# Tuning a nanobody against a bacterial DUF4242 protein

The target was a bacterial DUF4242 domain-containing protein.

Target sequence: MPKYVIEREIPGAGKLSIEELRGISQKSCSVLSEMGSQIQWIQSYVTGDKVYCVYIAPSEEMVREHAKQGGFPANRVSEVTTVIDPTTAE

Starting nanobody: EVQLVESGGGVVQPGRSLRLSCAASGFTFSSYSMHWVRQAPGKGLEWIGNIFSDGDTEYNPSLKSLVTISRDDSTNTLYLQMNSLRAEDTAIYYCARSPYFVPGEEGLLGYFDSWGKGTLVTVSS

Predicted starting complex, target first:
């Protein structure tokens, strides 16, 4: 199943409290529960003004539908073609 | 239960200043970003600005010179100071708890989890 990286431009994202991040996470999980098991949230990286999210889903359209229902920006959605790490150098 | 109650609205003359308050209860106020948003008659929502839990502020560029947002975490109160009021500032003013507020395709995109009832400001001669 395809993997996607989503870029979300959220000014001041790095200033959000853990309570605020918990609420965002709860909203994301609520939307995922309604959409079913074909879309899976893997991890998100919160930086100063941008959040990078990693999802597994059948299509970009499903990733964008999750964003629409959750009220999350989805400024760029990129399908992952391959993953590399230090073991790739071996 | 999260509650947000705006106050301080009313009729003011053009060129005057006005300070709005938002009393917050039912959550740890100091841990949340707070926003001011307004809606003029017959118009959509317009984001005014926000204040983060650390006290840093961001403003709508078109309003930045006219408004100041502050918070008092000891009294759980959010403030909006408006200066040099104009007839186009006539609107219902809302405080909101939300982690963010960004432009979207059909207006404002955000996760607004709590809103006040609003307070009406009328700028009239």
């Amino acid at each position: 199943m395809p993997k996607y990286v989503i870029e979300r431009e959220i000014p001041g994202a790095g200033k959000l409290s853990i309570e605020e991040l918990r609420g965002i996470s709860q909203k994301s999980c609520s939307v995922l529960s309604e959409m079913g098991s074909q879309i899976q949230w893997i991890q998100s990286y919160v930086t100063g003004d941008k959040v990078y999210c990693v999802y597994i889903a059948p299509s970009e359209e499903m990733v964008r539908e999750h964003a629409k229902q959750g009220g999350f920006p989805a400024n760029r959605v990129s399908e992952v073609t391959t993953v590399i790490d230090p073991t790739t150098a071996e | 239960e999260v509650q947000l109650v705006e106050s301080g609205g009313g009729v003011v003359q053009p060129g005057r200043s006005l300070r709005l308050s938002c009393a917050a209860s039912g959550f740890t106020f100091s841990s949340y970003s707070m926003h001011w948003v307004r809606q003029a008659p017959g118009k959509g929502l317009e984001w005014i600005g926000n204040i983060f839990s650390d006290g840093d502020t961001e403003y709508n560029p078109s309003l930045k010179s006219l408004v100041t947002i502050s918070r008092d975490d000891s009294t759980n109160t959010l403030y909006l100071q408006m200066n040099s009021l104009r007839a186009e500032d006539t609107a219902i003013y809302y405080c909101a708890r939300s982690p963010y507020f960004v432009p979207g395709e059909e207006g404002l995109l955000g996760y607004f989890d709590s809103w006040g009832k609003g307070t009406l400001v009328t700028v009239s001669s």

The site on the target ran from a loop around Ile10, past Lys15, along a helix bearing Glu19, Glu20, Ile24 and Lys27, and over to the Gly71–Phe72–Pro73 loop. All structures and binding effects here were computed, not measured.

Numbering is sequential along each chain and follows no antibody scheme. Every substitution was in the nanobody, and each mutant was built from and compared with the best design so far, the incumbent.

## The CDR loops across the site

V102L/L109P ranked lower than the starting design. In CDR3, Val102 had rested on target Pro73, and Leu109 on target Gly71 and Pro73. Neither replacement held a steady contact, and the pose shifted. Losing this nonpolar cover probably outweighed a new hydrogen bond from binder Ser31 to target Glu19.

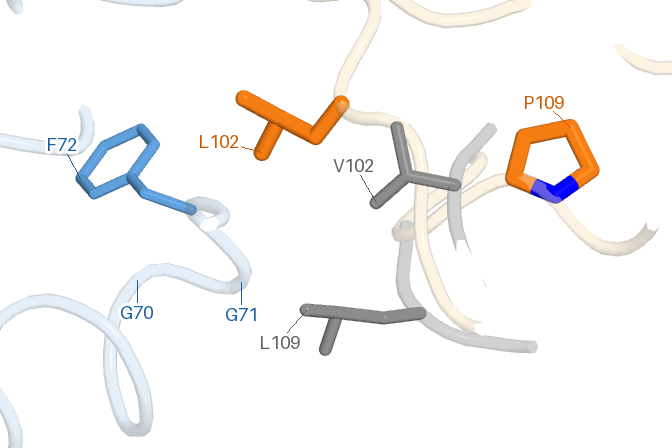
V102L/L109P near target Gly70, Gly71 and Phe72, with the old binder laid onto the new pose, old side chains gray, new ones orange and target residues blue. These views use one predicted model apiece and draw its polar contacts as dashes; the description keeps to bonds found in a majority of the models.

S31Y/F52E/D56Y/S98N sharply decreased predicted affinity. No reliable pose emerged, so only the old contacts offered clues. In CDR2, Phe52 had lain against target Gly12 and Lys15, and Asp56 had formed a salt bridge with that lysine. Removing both the ring and its acidic neighbour was a plausible cause.

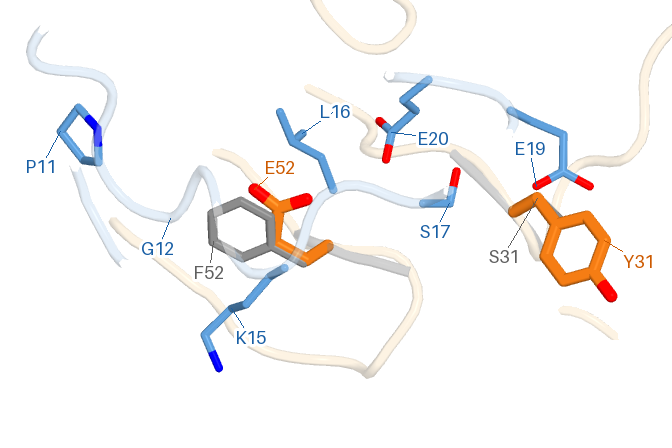
S31Y and F52E laid onto the earlier pose, near target Gly12, Lys15, Ser17 and Glu19.

E58Q/Y100F outperformed the start in silico and became the incumbent. Without its hydroxyl, CDR3 residue 100 lost a hydrogen bond to the target's Gly71 backbone, but the ring now met target Ile24 and Phe72 as well as Ile10 and Pro73. Binder Gly110 took up a backbone hydrogen bond with target Gly71. Phenylalanine seemed to suit this greasy patch, though Gln58, still only grazing target Pro11 and Gly12, may have contributed.

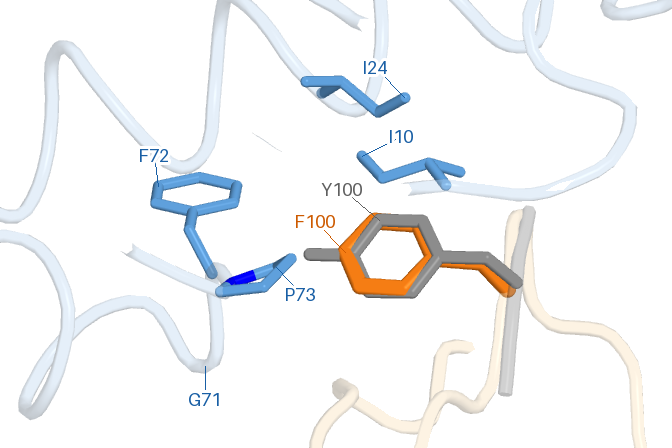
Y100F among target Ile10, Ile24, Gly71, Phe72 and Pro73.

S33D/D56N was a far poorer predicted binder, with no dependable pose. Ser33 in CDR1 had hydrogen-bonded to target Glu20 through both backbone and side chain, so aspartate would have set one acid against another. Asn56 also lacked the charge for a salt bridge to target Lys15.

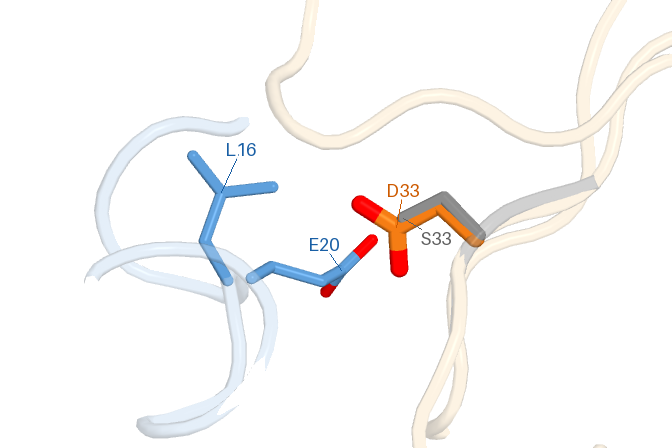
S33D laid onto the earlier pose beside target Leu16 and Glu20.

With S31D/D54N, predicted affinity increased, and both substitutions were kept. Asp31 in CDR1 retained the backbone hydrogen bond to target Ser17 and added packing against target Glu19, while Asn54 in CDR2 gave up a salt bridge to target Lys15. Neighbouring acids and a lost ion pair did not readily explain the gain.

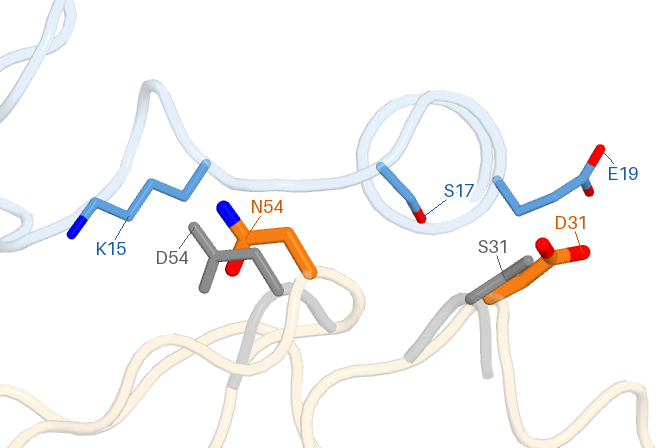
S31D/D54N with target Lys15, Ser17 and Glu19.

## CDR3 and CDR1 along the target helix

N54D/P99L ranked far lower. Asp54 restored the salt bridge to target Lys15, and Leu99 reached target Glu20, Gly23 and Ile24, where proline had met only Ile24. However, binder Tyr111 lost its packing on target Ile24 and its hydrogen bond to that residue's backbone. Proline's rigid ring may have been holding CDR3 in shape.

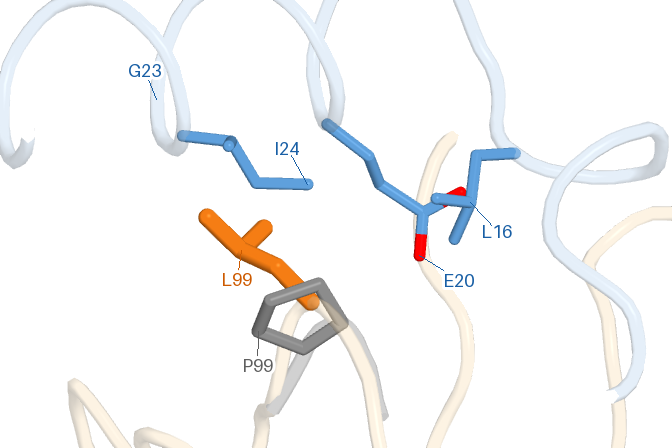
P99L beside target Leu16, Glu20, Gly23 and Ile24.

D31S/G104T/Y111T/D113L was superior by the score and took over as incumbent. Tyr111 had leaned on target Ile24 and Lys27; the smaller threonine instead hydrogen-bonded to the target's Gly70 backbone and touched its Gly71 and Phe72. Binder Phe112 settled onto target Gly23 and Ile24, a rearrangement that may have helped by covering both helix and loop. Ser31 kept the aspartate's contacts, and binder positions 104 and 113 had no lasting ones before or after.

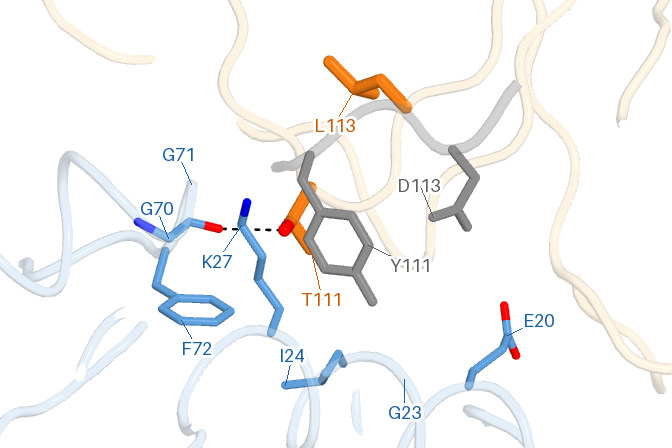
Y111T and D113L with target Ile24, Lys27, Gly70, Gly71 and Phe72.

S31R/F101M/V102I/T111F ranked higher and was carried forward. Arg31 added a salt bridge to target Glu19, and the longer Ile102 reached target Ile10 as well as Pro73. Phe111 traded the threonine's hydrogen bond for packing across target Gly23, Ile24, Lys27 and Phe72, replacing binder Phe112 on the helix. Met101, like its predecessor, had no stable contact. Charge pairing and fuller hydrophobic packing were both plausible contributors, but neither was isolated.

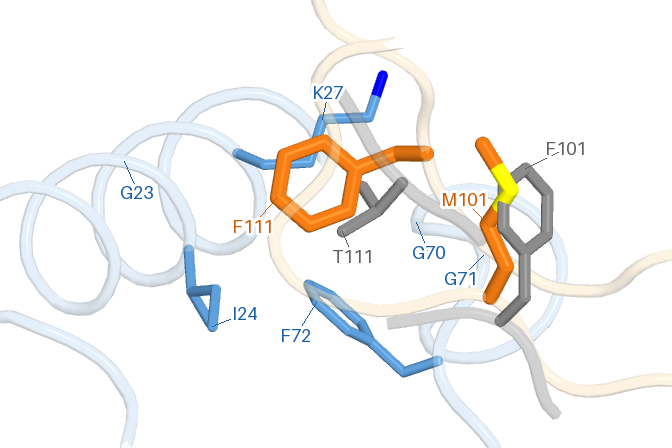
T111F and F101M with target Gly23, Ile24, Lys27 and Phe72.

R31H/Y32D/I102D/L109N underperformed badly in silico and could not be placed with confidence. Histidine, being mostly neutral, was an unlikely substitute in the arginine's salt bridge, and Asp32 put an acid where tyrosine had lain against target Glu19 and Glu20. Asp102 and Asn109 brought polar groups to positions that had covered target Pro73.

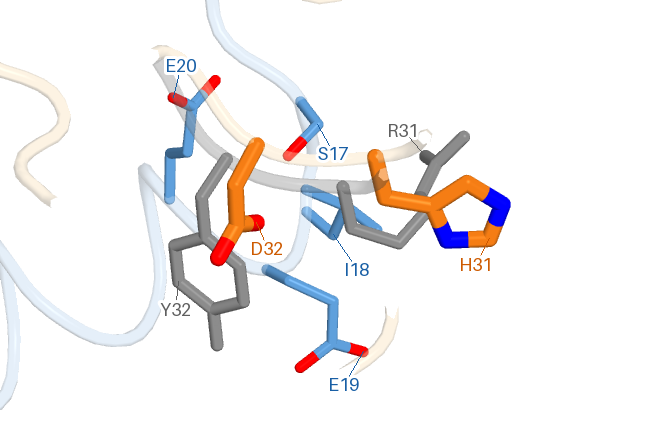
R31H and Y32D near target Ser17, Ile18, Glu19 and Glu20.

Predicted affinity fell steeply for F52Y/P99R/I102V/F111Y, which had no trustworthy pose. Arginine put a long, charged chain where proline had touched target Ile24, and both phenylalanines gained hydroxyls. Val102 and Tyr111 had been tolerated in earlier incumbents, so suspicion fell more on Arg99 or Tyr52.

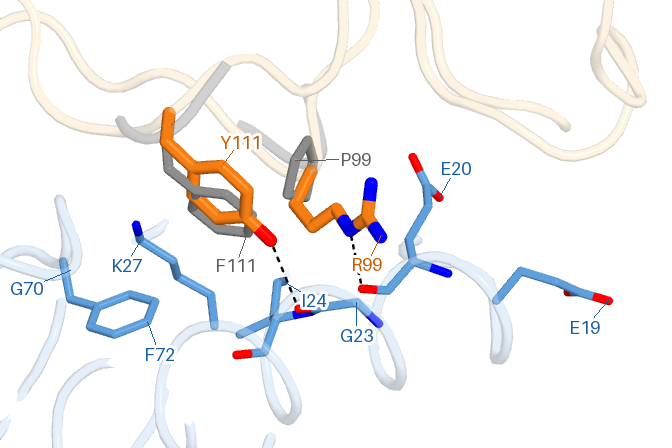
F111Y and P99R with target Glu20, Gly23, Ile24, Lys27 and Phe72.

## The aromatic positions and their neighbours

R31S/F100Y/I102V/F111W was inferior by the score. Ser31 lost the salt bridge to target Glu19, and Val102 lost target Ile10 and only brushed Pro73. Tyr100 regained its hydrogen bond to the target's Gly71 backbone, but neither it nor Trp111 packed against target Phe72 as the phenylalanines had. The added bond apparently did not repay these losses.

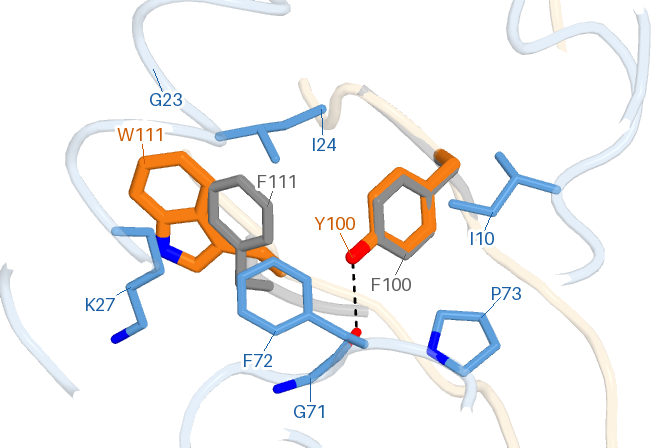
F100Y and F111W among target Ile10, Ile24, Lys27, Gly71, Phe72 and Pro73.

R31K/S53R/F100W/I102V ranked far below the incumbent. Lys31 preserved the salt bridge, Arg53 touched target Ser17, and Trp100 kept the phenylalanine's partners while adding target Leu16 and a hydrogen bond to the target's Gly71 backbone. Packing loosened at Val102, binder Tyr32 lost target Glu19, and binder Phe52 lost target Leu16. These mixed changes did not account for so large a drop.

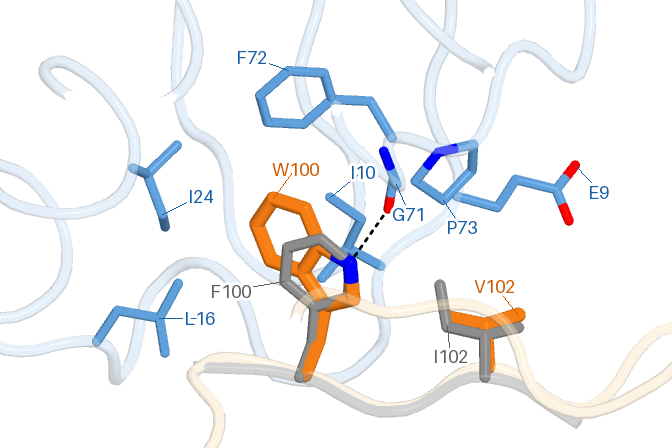
F100W and I102V with target Ile10, Leu16, Ile24, Gly71, Phe72 and Pro73.

S33N/F111T decreased predicted affinity. Asn33 kept the backbone hydrogen bond to target Glu20 but lost the side-chain one, and Thr111 merely skimmed target Lys27 and Phe72, which the ring had covered. Binder Gln58 also lost a hydrogen bond it had by then formed to the target's Pro11 backbone. Threonine had served in an earlier incumbent, so its value may have depended on its neighbours.

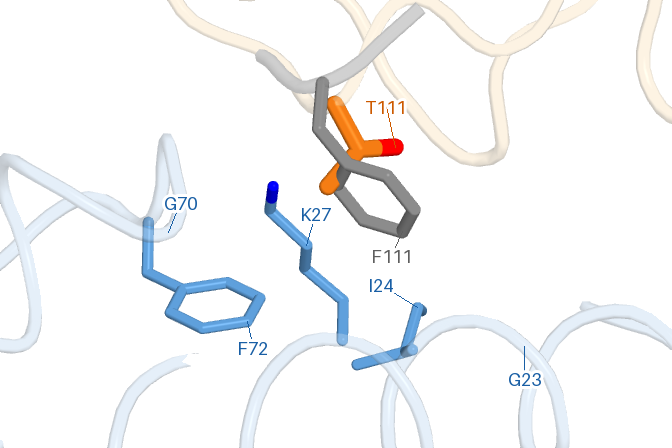
F111T beside target Gly23, Ile24, Lys27, Gly70 and Phe72.

Y32F/S33K/I102R/G110Q made a much poorer predicted binder, without a convincing pose. Although lysine complemented target Glu20 in charge, it was probably too long to replace the serine's close hydrogen bond. Arg102 put a charge by the target's nonpolar Ile10 and Pro73, and Gln110 added bulk near target Gly71.

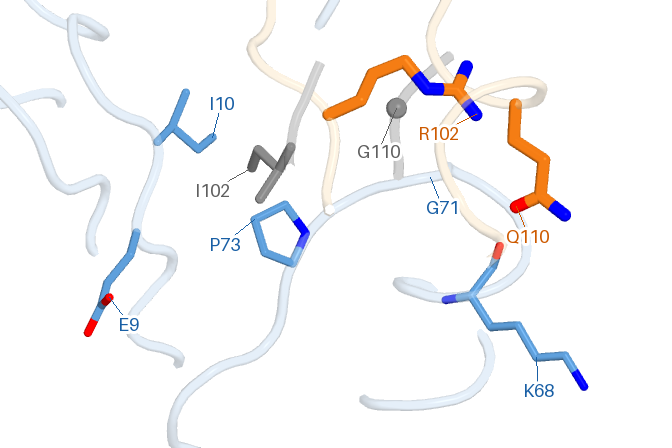
I102R and G110Q laid onto the earlier pose, near target Glu9, Ile10, Gly71 and Pro73.

Y32G/F111G underperformed in silico. Stripping both rings removed Tyr32's packing on target Glu19 and Glu20 and all of Phe111's steady contacts. Binder Phe112 moved onto target Ile24 and Lys27, and binder Pro99 onto target Glu20, which may have softened the loss.

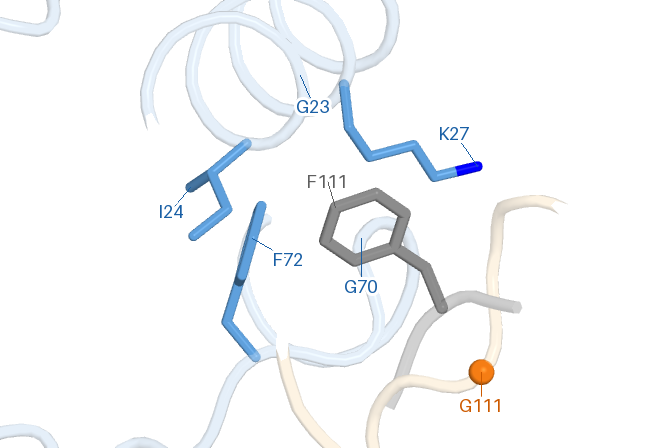
F111G with target Gly23, Ile24, Lys27, Gly70 and Phe72.

## CDR2 and the flanks of CDR3

F52I/F100Y/L109H/G110Q was far inferior by the score, and its placement was uncertain. Phe52 had covered target Gly12, Lys15 and Leu16, a surface that branched isoleucine might fit less well than a flat ring. The other substitutions all added polarity around the target's Gly71–Pro73 loop, where the incumbent's contacts were largely nonpolar.

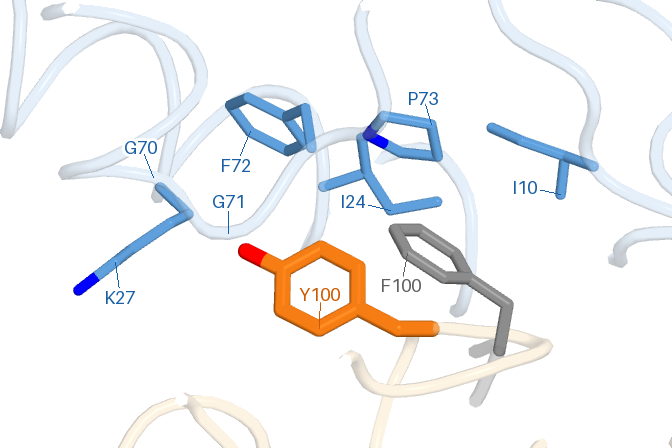
F100Y among target Ile10, Ile24, Gly71, Phe72 and Pro73.

S33F/F52T/P99H/G110R greatly decreased predicted affinity and gave no reliable complex. Phenylalanine could not supply Ser33's side-chain hydrogen bond to target Glu20, and Thr52 offered less surface to target Lys15. Enlarging the compact binder residues at 33, 99 and 110 may also have crowded the interface.

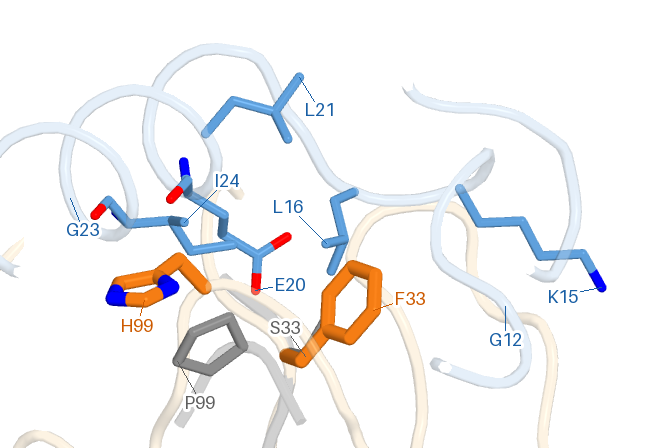
P99H and S33F laid onto the earlier pose, near target Lys15, Leu16, Glu20 and Ile24.

D56E/P99W ranked lower. Glu56 maintained the salt bridge to target Lys15, and Trp99 spread over target Glu20, Gly23, Ile24 and Lys27. Yet binder Phe100 lost target Ile24, binder Phe52 lost target Leu16, and binder Gln58 lost its hydrogen bond. The large ring seemed to gain its contacts at the expense of others.

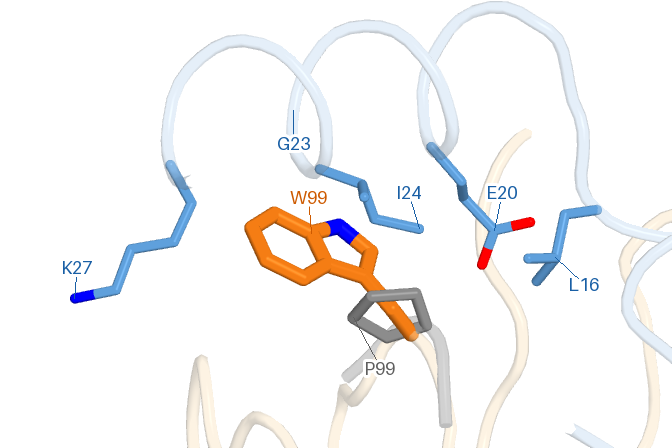
P99W beside target Leu16, Glu20, Gly23, Ile24 and Lys27.

F52E/P99Y/I102K/G110L underperformed heavily in silico, leaving no credible pose to inspect. Charges replaced the hydrophobic side chains that had met target Leu16 and Ile10, while binder positions 99 and 110 grew bulkier. Any of these could have been responsible.

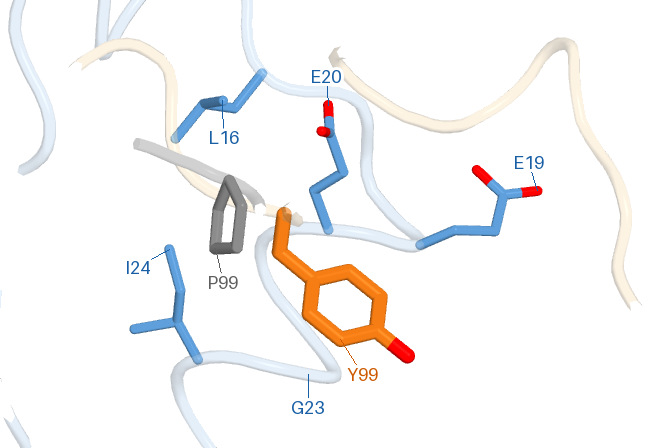
P99Y laid onto the earlier pose, near target Leu16, Glu20, Gly23 and Ile24.

## The whole interface

The best design was the incumbent established by S31R/F101M/V102I/T111F. It ranked far higher than the start, had a confidently predicted interface, and carried S31R/D54N/E58Q/Y100F/F101M/V102I/G104T/Y111F/D113L in all.

Final nanobody: EVQLVESGGGVVQPGRSLRLSCAASGFTFSRYSMHWVRQAPGKGLEWIGNIFSNGDTQYNPSLKSLVTISRDDSTNTLYLQMNSLRAEDTAIYYCARSPFMIPTEEGLLGFFLSWGKGTLVTVSS

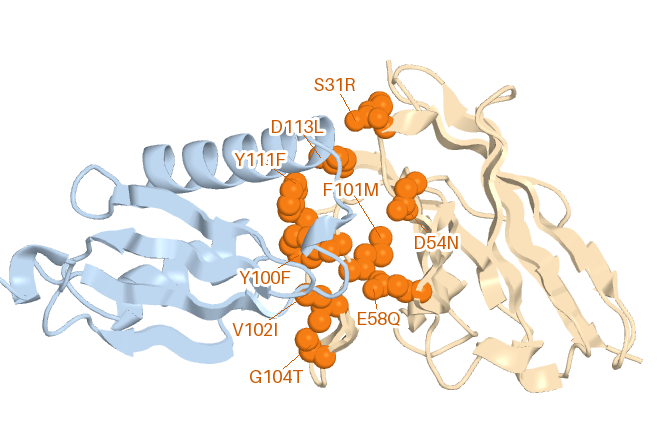
The final complex, with the target pale blue, the binder pale orange and side chains that differ from the start as orange spheres.

The predictions favored a hydrophobic CDR3: Phe100 among target Ile10, Ile24, Phe72 and Pro73, Phe111 spanning the target's helix and Phe72, and aliphatic Ile102 and Leu109 around target Pro73. In CDR1 they favored Arg31 paired with target Glu19, Tyr32 against both target glutamates, and a small hydrogen-bond donor, Ser33, at target Glu20. In CDR2 they favored aromatic Phe52 and an acid at 56 against target Lys15, with Gln58 bonding to the target's Pro11 backbone.

Because substitutions always came in groups, these preferences were inferences. The predictions disfavored mutants that put charges at the binder's hydrophobic contact positions, placed acids at its positions 32 or 33, or replaced its Ser33, Phe52, Pro99 or Gly110. Mutants with tryptophan at 99, 100 or 111 also ranked lower, even when the larger ring touched more of the target.